User: How does a small helical protein hold on to a patch that mixes greasy and aromatic side chains with long, positively charged ones? That is the problem posed by this DUF2147 domain-containing protein from Cyclobacteriaceae.

The target sequence is: MEKVNKVIITIFLVIAAFQAHAQESINGIWLTEEGNSKVEIYQKGDKSFGKVVWLEQPTDQNGNPVTDRNNPNKDLRNRQVLGIDMLKDLQYRNGKWYGKIYAPKRGLELDVVLVGLGKEKLELNVSYRGFTRKQTWTRSTL

The starting binder, an 82-residue minibinder, is: MEEVVNRLYAALVEFNIELVQHEEAGRPIPRALLDAILAVLDQLEAELRAKRGEDEALAEESLRKVDDFRRSARRRFAASHQ

Here is the predicted structure of the unmutated complex.
């Protein structure tokens, strides 16, 4: 009885540690497919997020920081694009991350599924109202 | 072949976003938008047919997507002018 309980507890701890390790596998900095931004994927609780940490063109023609000017919420339009969460509420399940991607240029939030392709590439399947496209992001540094 | 198919799906997402924006605003879809959609689809169809031998099943599936979207775009254009 006591040995069986210890085995069950040990199996649970191993499974939980494995799942936590798998979820963090996409953490880090990624260069977007267009090459114009870098996104840092990080965990907060049981979800993952992606923060814009670099922009190829961080300022507009007047030297002002690029803002989230097309956001449907007018109260958010003056925030800088640098530092916002582009990837939101990613939930890990069976080797994939399911959540949202926000496109500042369109002011639009789309569905996204992420799949790691080895350590160096990340496949994103971006969907909007029944239409889906792929993007590939490449692991990077600042 | 995979690169052409990726460009097709990217274009379809973009065109659908633009069509939806006019439809939800109650605005007629511009003729120029329809013409641009059809021109891009014609070019992508030509590229798919040129690369058909690389993956015939994927090319056929992709060509069906092109045809389906043409019909959808024309129908949505007509409906937006009623």
């Amino acid at each position: 009885m006591e040995k069986v309980n210890k085995v069950i507890i040990t199996i649970f701890l191993v499974i939980a540690a494995f799942q936590a390790h798998a979820q963090e596998s996409i953490n880090g900095i990624w260069l977007t497919e267009e090459g114009n931004s870098k996104v840092e994927i990080y965990q907060k609780g049981d979800k993952s997020f992606g923060k814009v940490v670099w922009l190829e063109q961080p300022t507009d023609q007047n030297g002002n920081p690029v803002t989230d000017r097309n956001n449907p919420n007018k109260d958010l339009r003056n925030r800088q694009v640098l530092g916002i969460d582009m990837l939101k509420d990613l939930q890990y399940r069976n080797g994939k991350w399911y959540g949202k991607i926000y496109a500042p240029k369109r002011g639009l939030e789309l569905d996204v599924v992420l799949v790691g392709l080895g350590k160096e590439k990340l496949e994103l399947n971006v969907s909007y109202r029944g239409f889906t496209r792929k993007q590939t992001w490449t692991r990077s540094t600042l | 072949m995979e690169e052409v198919v990726n460009r097709l799906y990217a274009a379809l997402v973009e065109f659908n976003i633009e069509l939806v924006q006019h439809e939800e605003a109650g605005r007629p879809i511009p003729r120029a938008l329809l013409d641009a959609i059809l021109a891009v689809l014609d070019q992508l169809e030509a590229e798919l047919r040129a690369k058909r031998g690389e993956d015939e099943a994927l090319a056929e599936e992709s060509l069906r997507k092109v045809d389906d979207f043409r019909r959808s775009a024309r129908r949505r254009f007509a409906a937006s002018h009623q």

Reply: It has to cover the nonpolar surface while leaving the charges with water or a partner. The target presents L108, Y128, F131 and R133 on strands, and R106 and R129 in loops. The binder meets them mainly with helix 1. All structures and outcomes here are computed, not measured. Each step is compared with the reference, the best design so far.

User: In helix 1, the binder's L12 rests on the target's F131, and its V20 grazes the target's Y128 and R129. What's the likely effect of L12W with V20W?

Reply: Likely a large loss in binding. No reliable pose emerges, so there are no new contacts to read. Two bulky indoles may keep the helix from settling, though either substitution could be responsible.

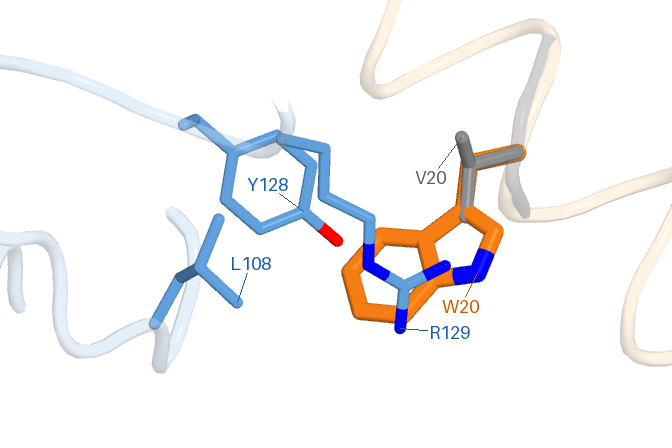
V20W laid onto the reference pose near L108, Y128 and R129, with the old side chain gray, the new one orange and target residues blue. Dashes in these pictures mark polar contacts in a single prediction; the text counts only contacts that most of the models share.

User: The binder's A10, also in helix 1, lies against the target's R133. Would A10R strengthen the grip?

Reply: No, it is predicted to weaken it greatly, leaving no dependable pose. Arginine probably brings both crowding and like-charge repulsion to a spot where a methyl group fits.

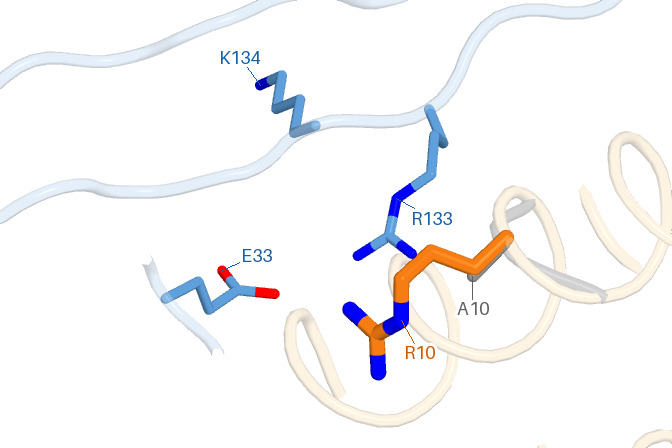
A10R laid onto the reference pose near the target's E33, R133 and K134.

User: The binder's N6 in helix 1 just brushes the target's K134, and its F69 in helix 3 leans on the target's F131. Estimate whether N6M with F69R improves, impairs or maintains binding.

Reply: Likely impairs it severely, with no convincing placement of the binder. Trading an aromatic contact for a positive charge near a basic surface is a plausible cause, but N6M could contribute.

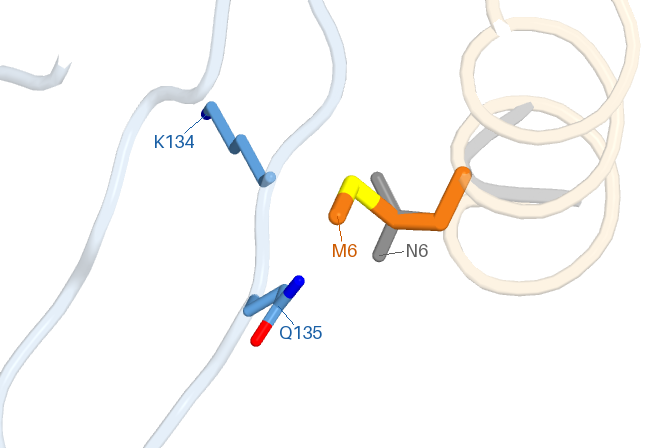
N6M laid onto the reference pose near the target's K134 and Q135.

User: Midway along helix 1, the binder's I17 touches the target's R106, L108 and Y128. How's binding affected by I17A?

Reply: Very negatively, in the prediction, and the pose becomes uncertain. Alanine presumably cannot fill the space between those three side chains, so hydrophobic packing is lost.

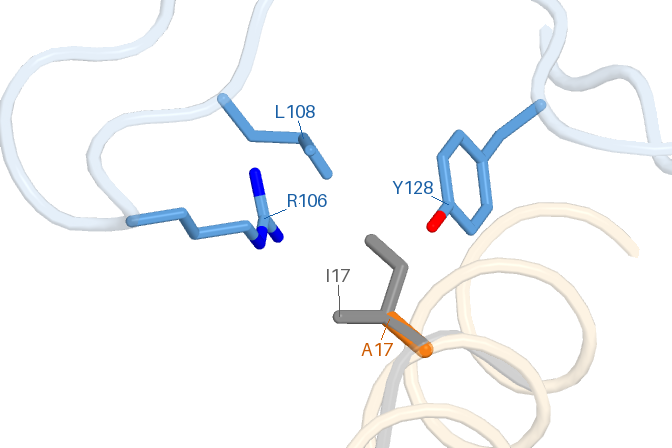
I17A laid onto the reference pose near the target's R106, L108 and Y128.

User: The binder's E14 in helix 1 forms a salt bridge with the target's R106, while V20 skims the target's Y128 and R129. Would you expect E14D with V20I to destabilise the complex?

Reply: Yes, it is likely strongly destabilised, with no trustworthy pose. Aspartate keeps the charge but may fall short of R106, and isoleucine's extra carbon may crowd its neighbours. This step cannot separate the two.

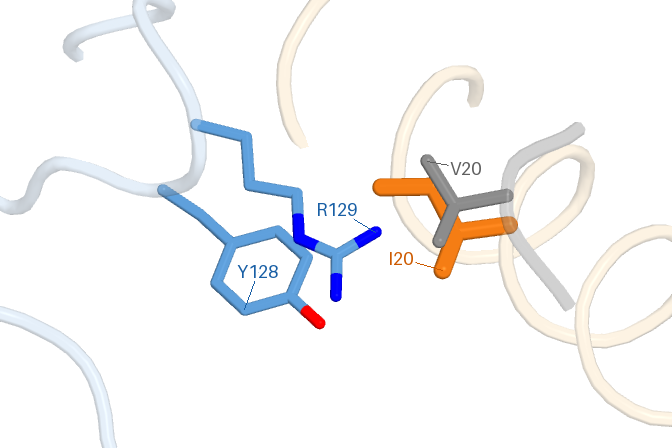
V20I beside the target's Y128 and R129.

User: If E14Y alone went into the binder, replacing that partner of the target's R106, would the complex be more or less stable?

Reply: Much less stable, by prediction, and no clear binding mode appears. Tyrosine can stack against arginine, but here it apparently cannot stand in for a carboxylate.

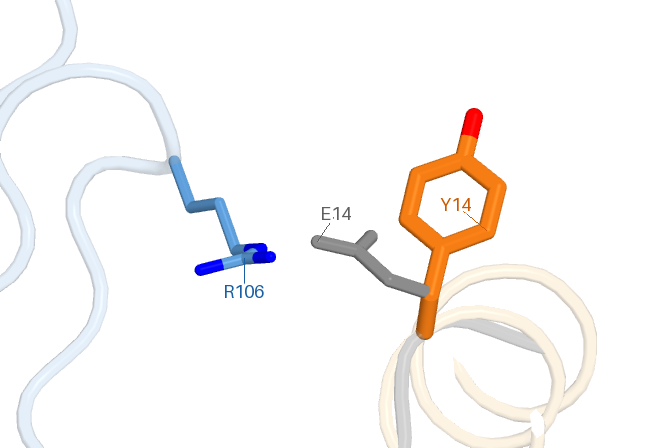
E14Y laid onto the reference pose near the target's R106.

User: The binder's N16 in helix 1 sits against the target's F131, and its L58 in helix 3 has no lasting target contact. What's the likely effect of N16Q with L58A?

Reply: Likely a large gain in binding, and this becomes the reference. Q16 keeps the F131 contact, adds packing against the target's Y128 and R129, and hydrogen-bonds to the R129 backbone. One extra methylene seems to bring the amide within reach. A58 stays out of contact, which points to Q16, although an indirect effect of L58A remains possible. In this design the binder's V20 also packs against Y128 and R129.

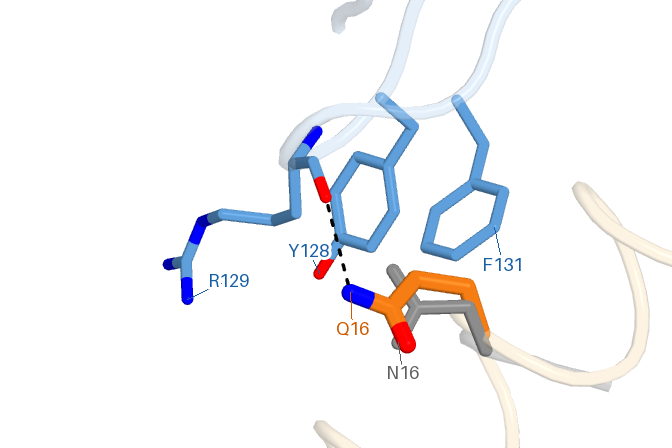
N16Q beside the target's Y128, R129 and F131.

User: So the binder's Q16 engages three target residues, while N6 only grazes the target's K134. Would N6D with Q16N strengthen the grip?

Reply: No, the predicted grip is far weaker. D6 still only grazes K134, forming no salt bridge. N16 keeps F131 and hydrogen-bonds to the Y128 backbone instead, but loses its packing against Y128 and R129. That supports the value of glutamine's length, though N6D may share the blame.

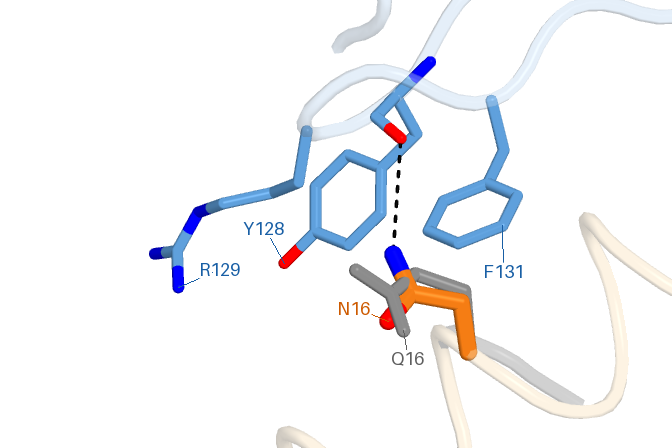
Q16N beside the target's Y128, R129 and F131.

User: The binder's I17 nestles among the target's R106, L108 and Y128, and neighbouring E18 forms a salt bridge with that R106. Estimate whether I17V with E18F improves, impairs or maintains binding.

Reply: Likely impairs it greatly, and no pose is well defined. Valine leaves less to pack, echoing I17A, while phenylalanine removes a charge pair. Either or both could matter.

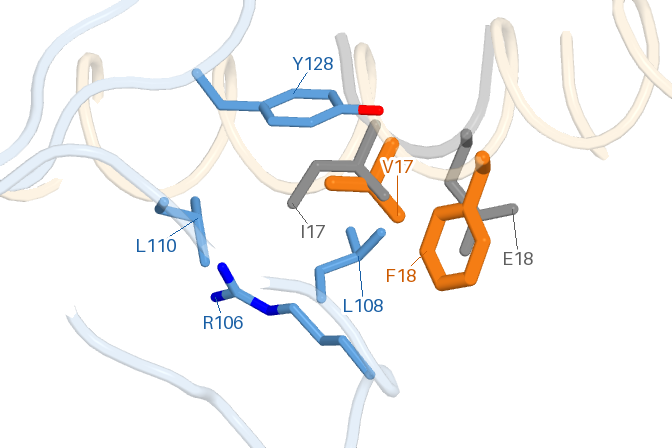
I17V and E18F near the target's R106, L108, L110 and Y128.

User: The binder's V13 in helix 1 lies over the target's F131, T132 and R133, and E14 pairs with the target's R106. How's binding affected by V13W with E14Y?

Reply: The predicted effect is strongly negative, without a credible pose. Tryptophan may be too big to lie against that strand, but E14Y was already very damaging alone, so this says little about position 13.

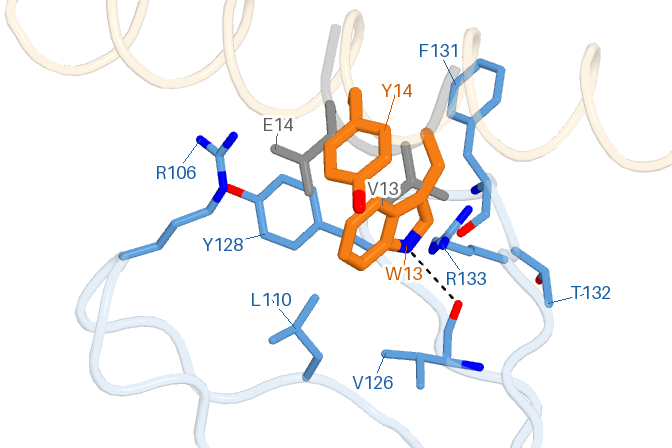
V13W and E14Y near the target's R106, Y128, F131, T132 and R133.

User: Would you expect E14D with F69L to destabilise the complex? They alter the binder's salt bridge to the target's R106 and its helix 3 contact with the target's F131.

Reply: Yes, it is likely much less stable, and the binder finds no settled position. Both designs containing E14D fare badly, suggesting that glutamate's reach matters, but neither isolates it. Leucine may also cover F131 less well.

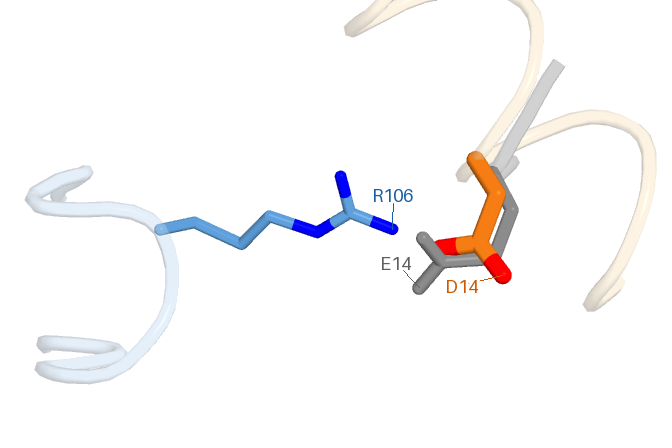
E14D beside the target's R106.

User: The binder's E18 pairs with the target's R106, and V20 packs against the target's Y128 and R129. If E18L and V20R went in, would the complex be more or less stable?

Reply: Likely far less stable, with no reliable pose. The pair removes an acid and adds a base, plausibly a poor match for a surface flanked by arginines. Their separate effects are unknown.

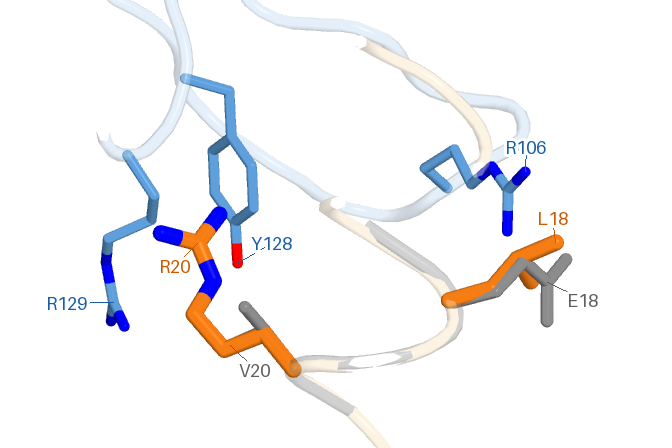
V20R and E18L laid onto the reference pose near the target's R106, Y128 and R129.

User: Near the end of helix 1, the binder's E24 forms a salt bridge with the target's R129. What's the likely effect of E24F?

Reply: Likely a large loss in binding, and the pose is left unresolved. The ring cannot supply the charge pairing that presumably secures this end of the helix.

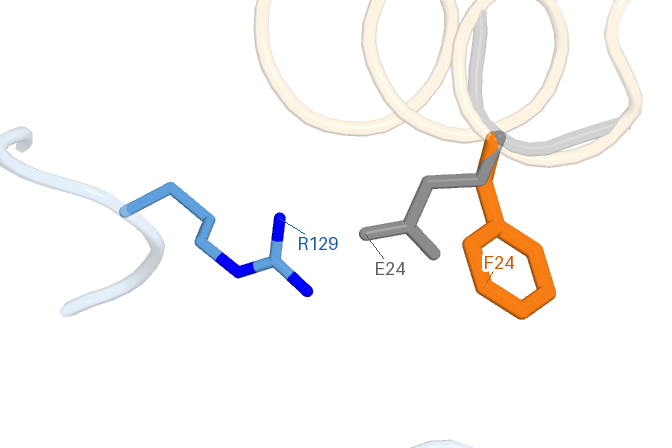
E24F laid onto the reference pose near the target's R129.

User: The binder's V20 contacts the target's Y128 and R129, and F69 contacts the target's F131. Would V20I with F69Y strengthen the grip?

Reply: No, it is predicted to weaken it sharply. I20 keeps R129 but loses Y128, while Y69 still rests on F131. Isoleucine may fit less snugly, or the new hydroxyl may be awkward to accommodate. These modest contact changes don't fully explain so large a drop.

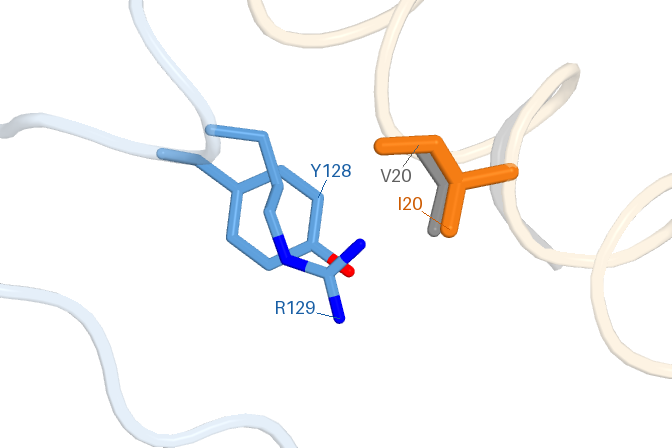
V20I beside the target's Y128 and R129.

User: Back at the salt bridge between the binder's E24 and the target's R129, estimate whether E24L improves, impairs or maintains binding.

Reply: Likely impairs it, though less drastically than E24F. L24 makes only glancing contact with R129. Both replacements remove the carboxylate, suggesting that charge matters here, and phenylalanine's bulk may carry a further cost.

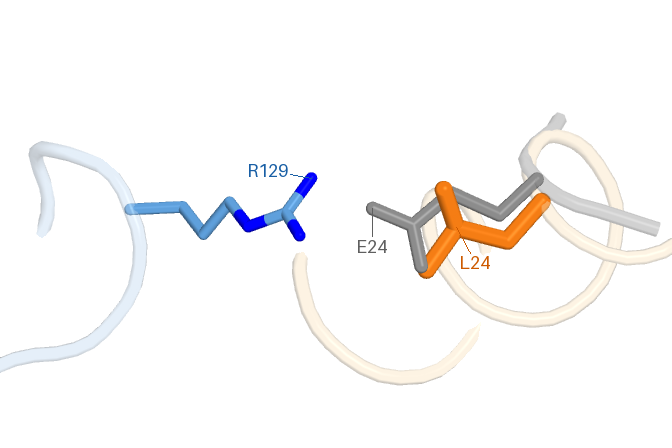
E24L beside the target's R129.

User: How's binding affected by E18Q with F69M? The binder's E18 pairs with the target's R106, and F69 leans on the target's F131.

Reply: It isn't, really, according to the prediction, so the reference stays. Q18 has no persistent target contact, while M69 still packs against F131. Unless opposing effects cancel, the salt bridge at 18 is dispensable and flexible methionine can replace the ring at 69.

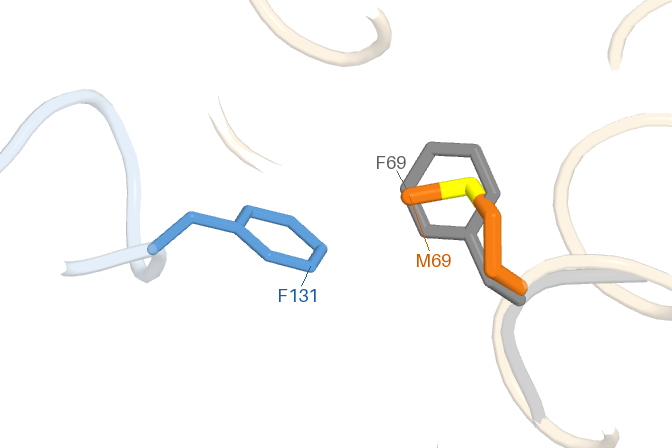
F69M beside the target's F131.

User: The binder's Q16 touches the target's Y128, R129 and F131 and hydrogen-bonds to the R129 backbone. Would you expect Q16M to destabilise the complex?

Reply: Yes, it is likely heavily destabilised, with no dependable pose. Methionine has similar length but no amide to make that hydrogen bond. Taken with the asparagine designs, this suggests the position needs both reach and a polar tip.

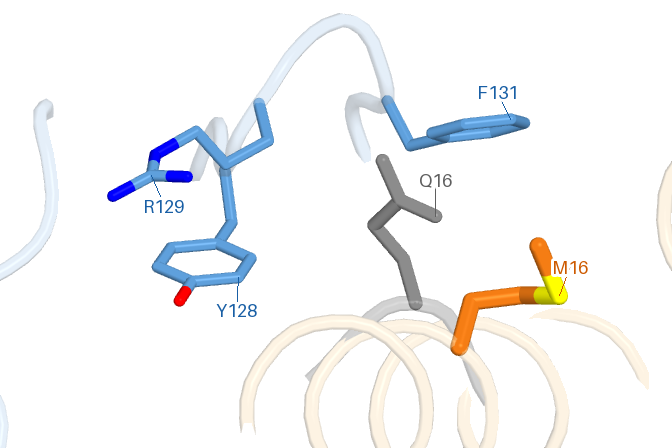
Q16M laid onto the reference pose near the target's Y128, R129 and F131.

User: If E18D went into the binder, shortening that salt-bridge partner of the target's R106, would the complex be more or less stable?

Reply: More stable, by prediction, and it becomes the reference. D18 keeps the salt bridge, and the binder's E14 gains a backbone hydrogen bond with R106. The shorter acid may hold the arginine where both residues can engage it. So an acid at 18 looks optional, yet helpful when well placed.

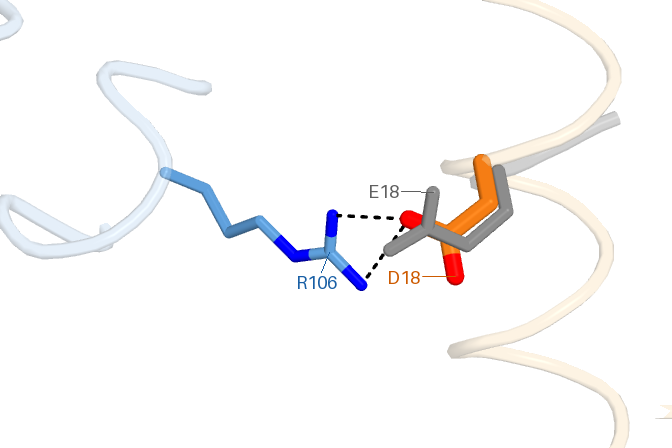
E18D beside the target's R106.

User: The binder's Y9 in helix 1 lies against the target's R133, and its R75 in helix 3 makes no steady target contact. What's the likely effect of Y9D with R75E?

Reply: Likely a gain in binding, and both substitutions enter the reference. D9 still packs against R133, with no salt bridge evident, and E75 stays out of contact. The contacts don't explain the gain. A more negative binder may suit this basic site, but neither substitution can be credited alone.

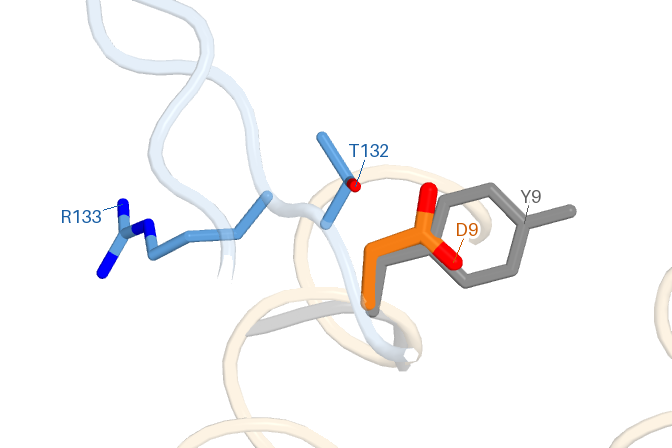
Y9D beside the target's T132 and R133.

User: Which design comes out best overall, and what does this target want from a binder?

Reply: The best carries N16Q, L58A, E18D, Y9D and R75E. It is predicted to bind far better than the starting design, with a confidently modelled interface that also includes a salt bridge between the binder's E2 and the target's K134.

Its sequence is: MEEVVNRLDAALVEFQIDLVQHEEAGRPIPRALLDAILAVLDQLEAELRAKRGEDEAAAEESLRKVDDFRRSARERFAASHQ

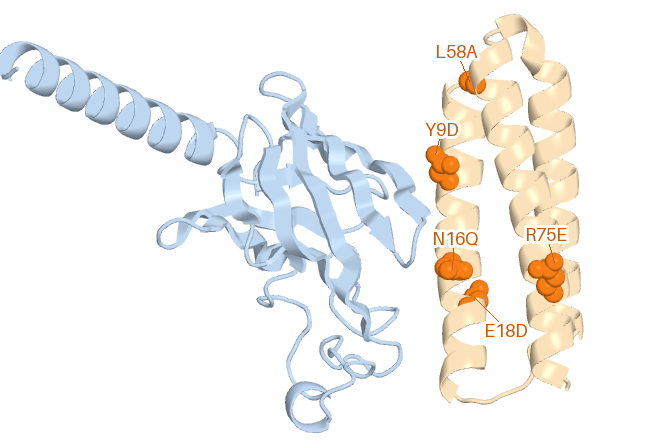
The whole final complex, with the target pale blue, the binder pale orange and side chains that differ from the start as orange spheres.

The predictions favor a closely fitted nonpolar face on helix 1. The binder's I17 fills the space by the target's L108 and Y128, and small A10 lies against R133. The binder's L12, V13 and V20 complete that face, though they are only varied alongside other positions. From helix 3, phenylalanine or perhaps methionine at 69 covers the target's F131. At binder position 16, glutamine is favored for reaching the target's R129 backbone with a hydrogen bond.

Around this face, the predictions favor acids facing the target's arginines: glutamate at 14 and aspartate at 18 for R106, and glutamate at 24 for R129. They argue against adding positive charge at the interface, shrinking I17, removing the amide at 16, or replacing the acids at 14 and 24 with hydrophobic or aromatic groups. With less certainty, they also discourage extra bulk at 12 or 20.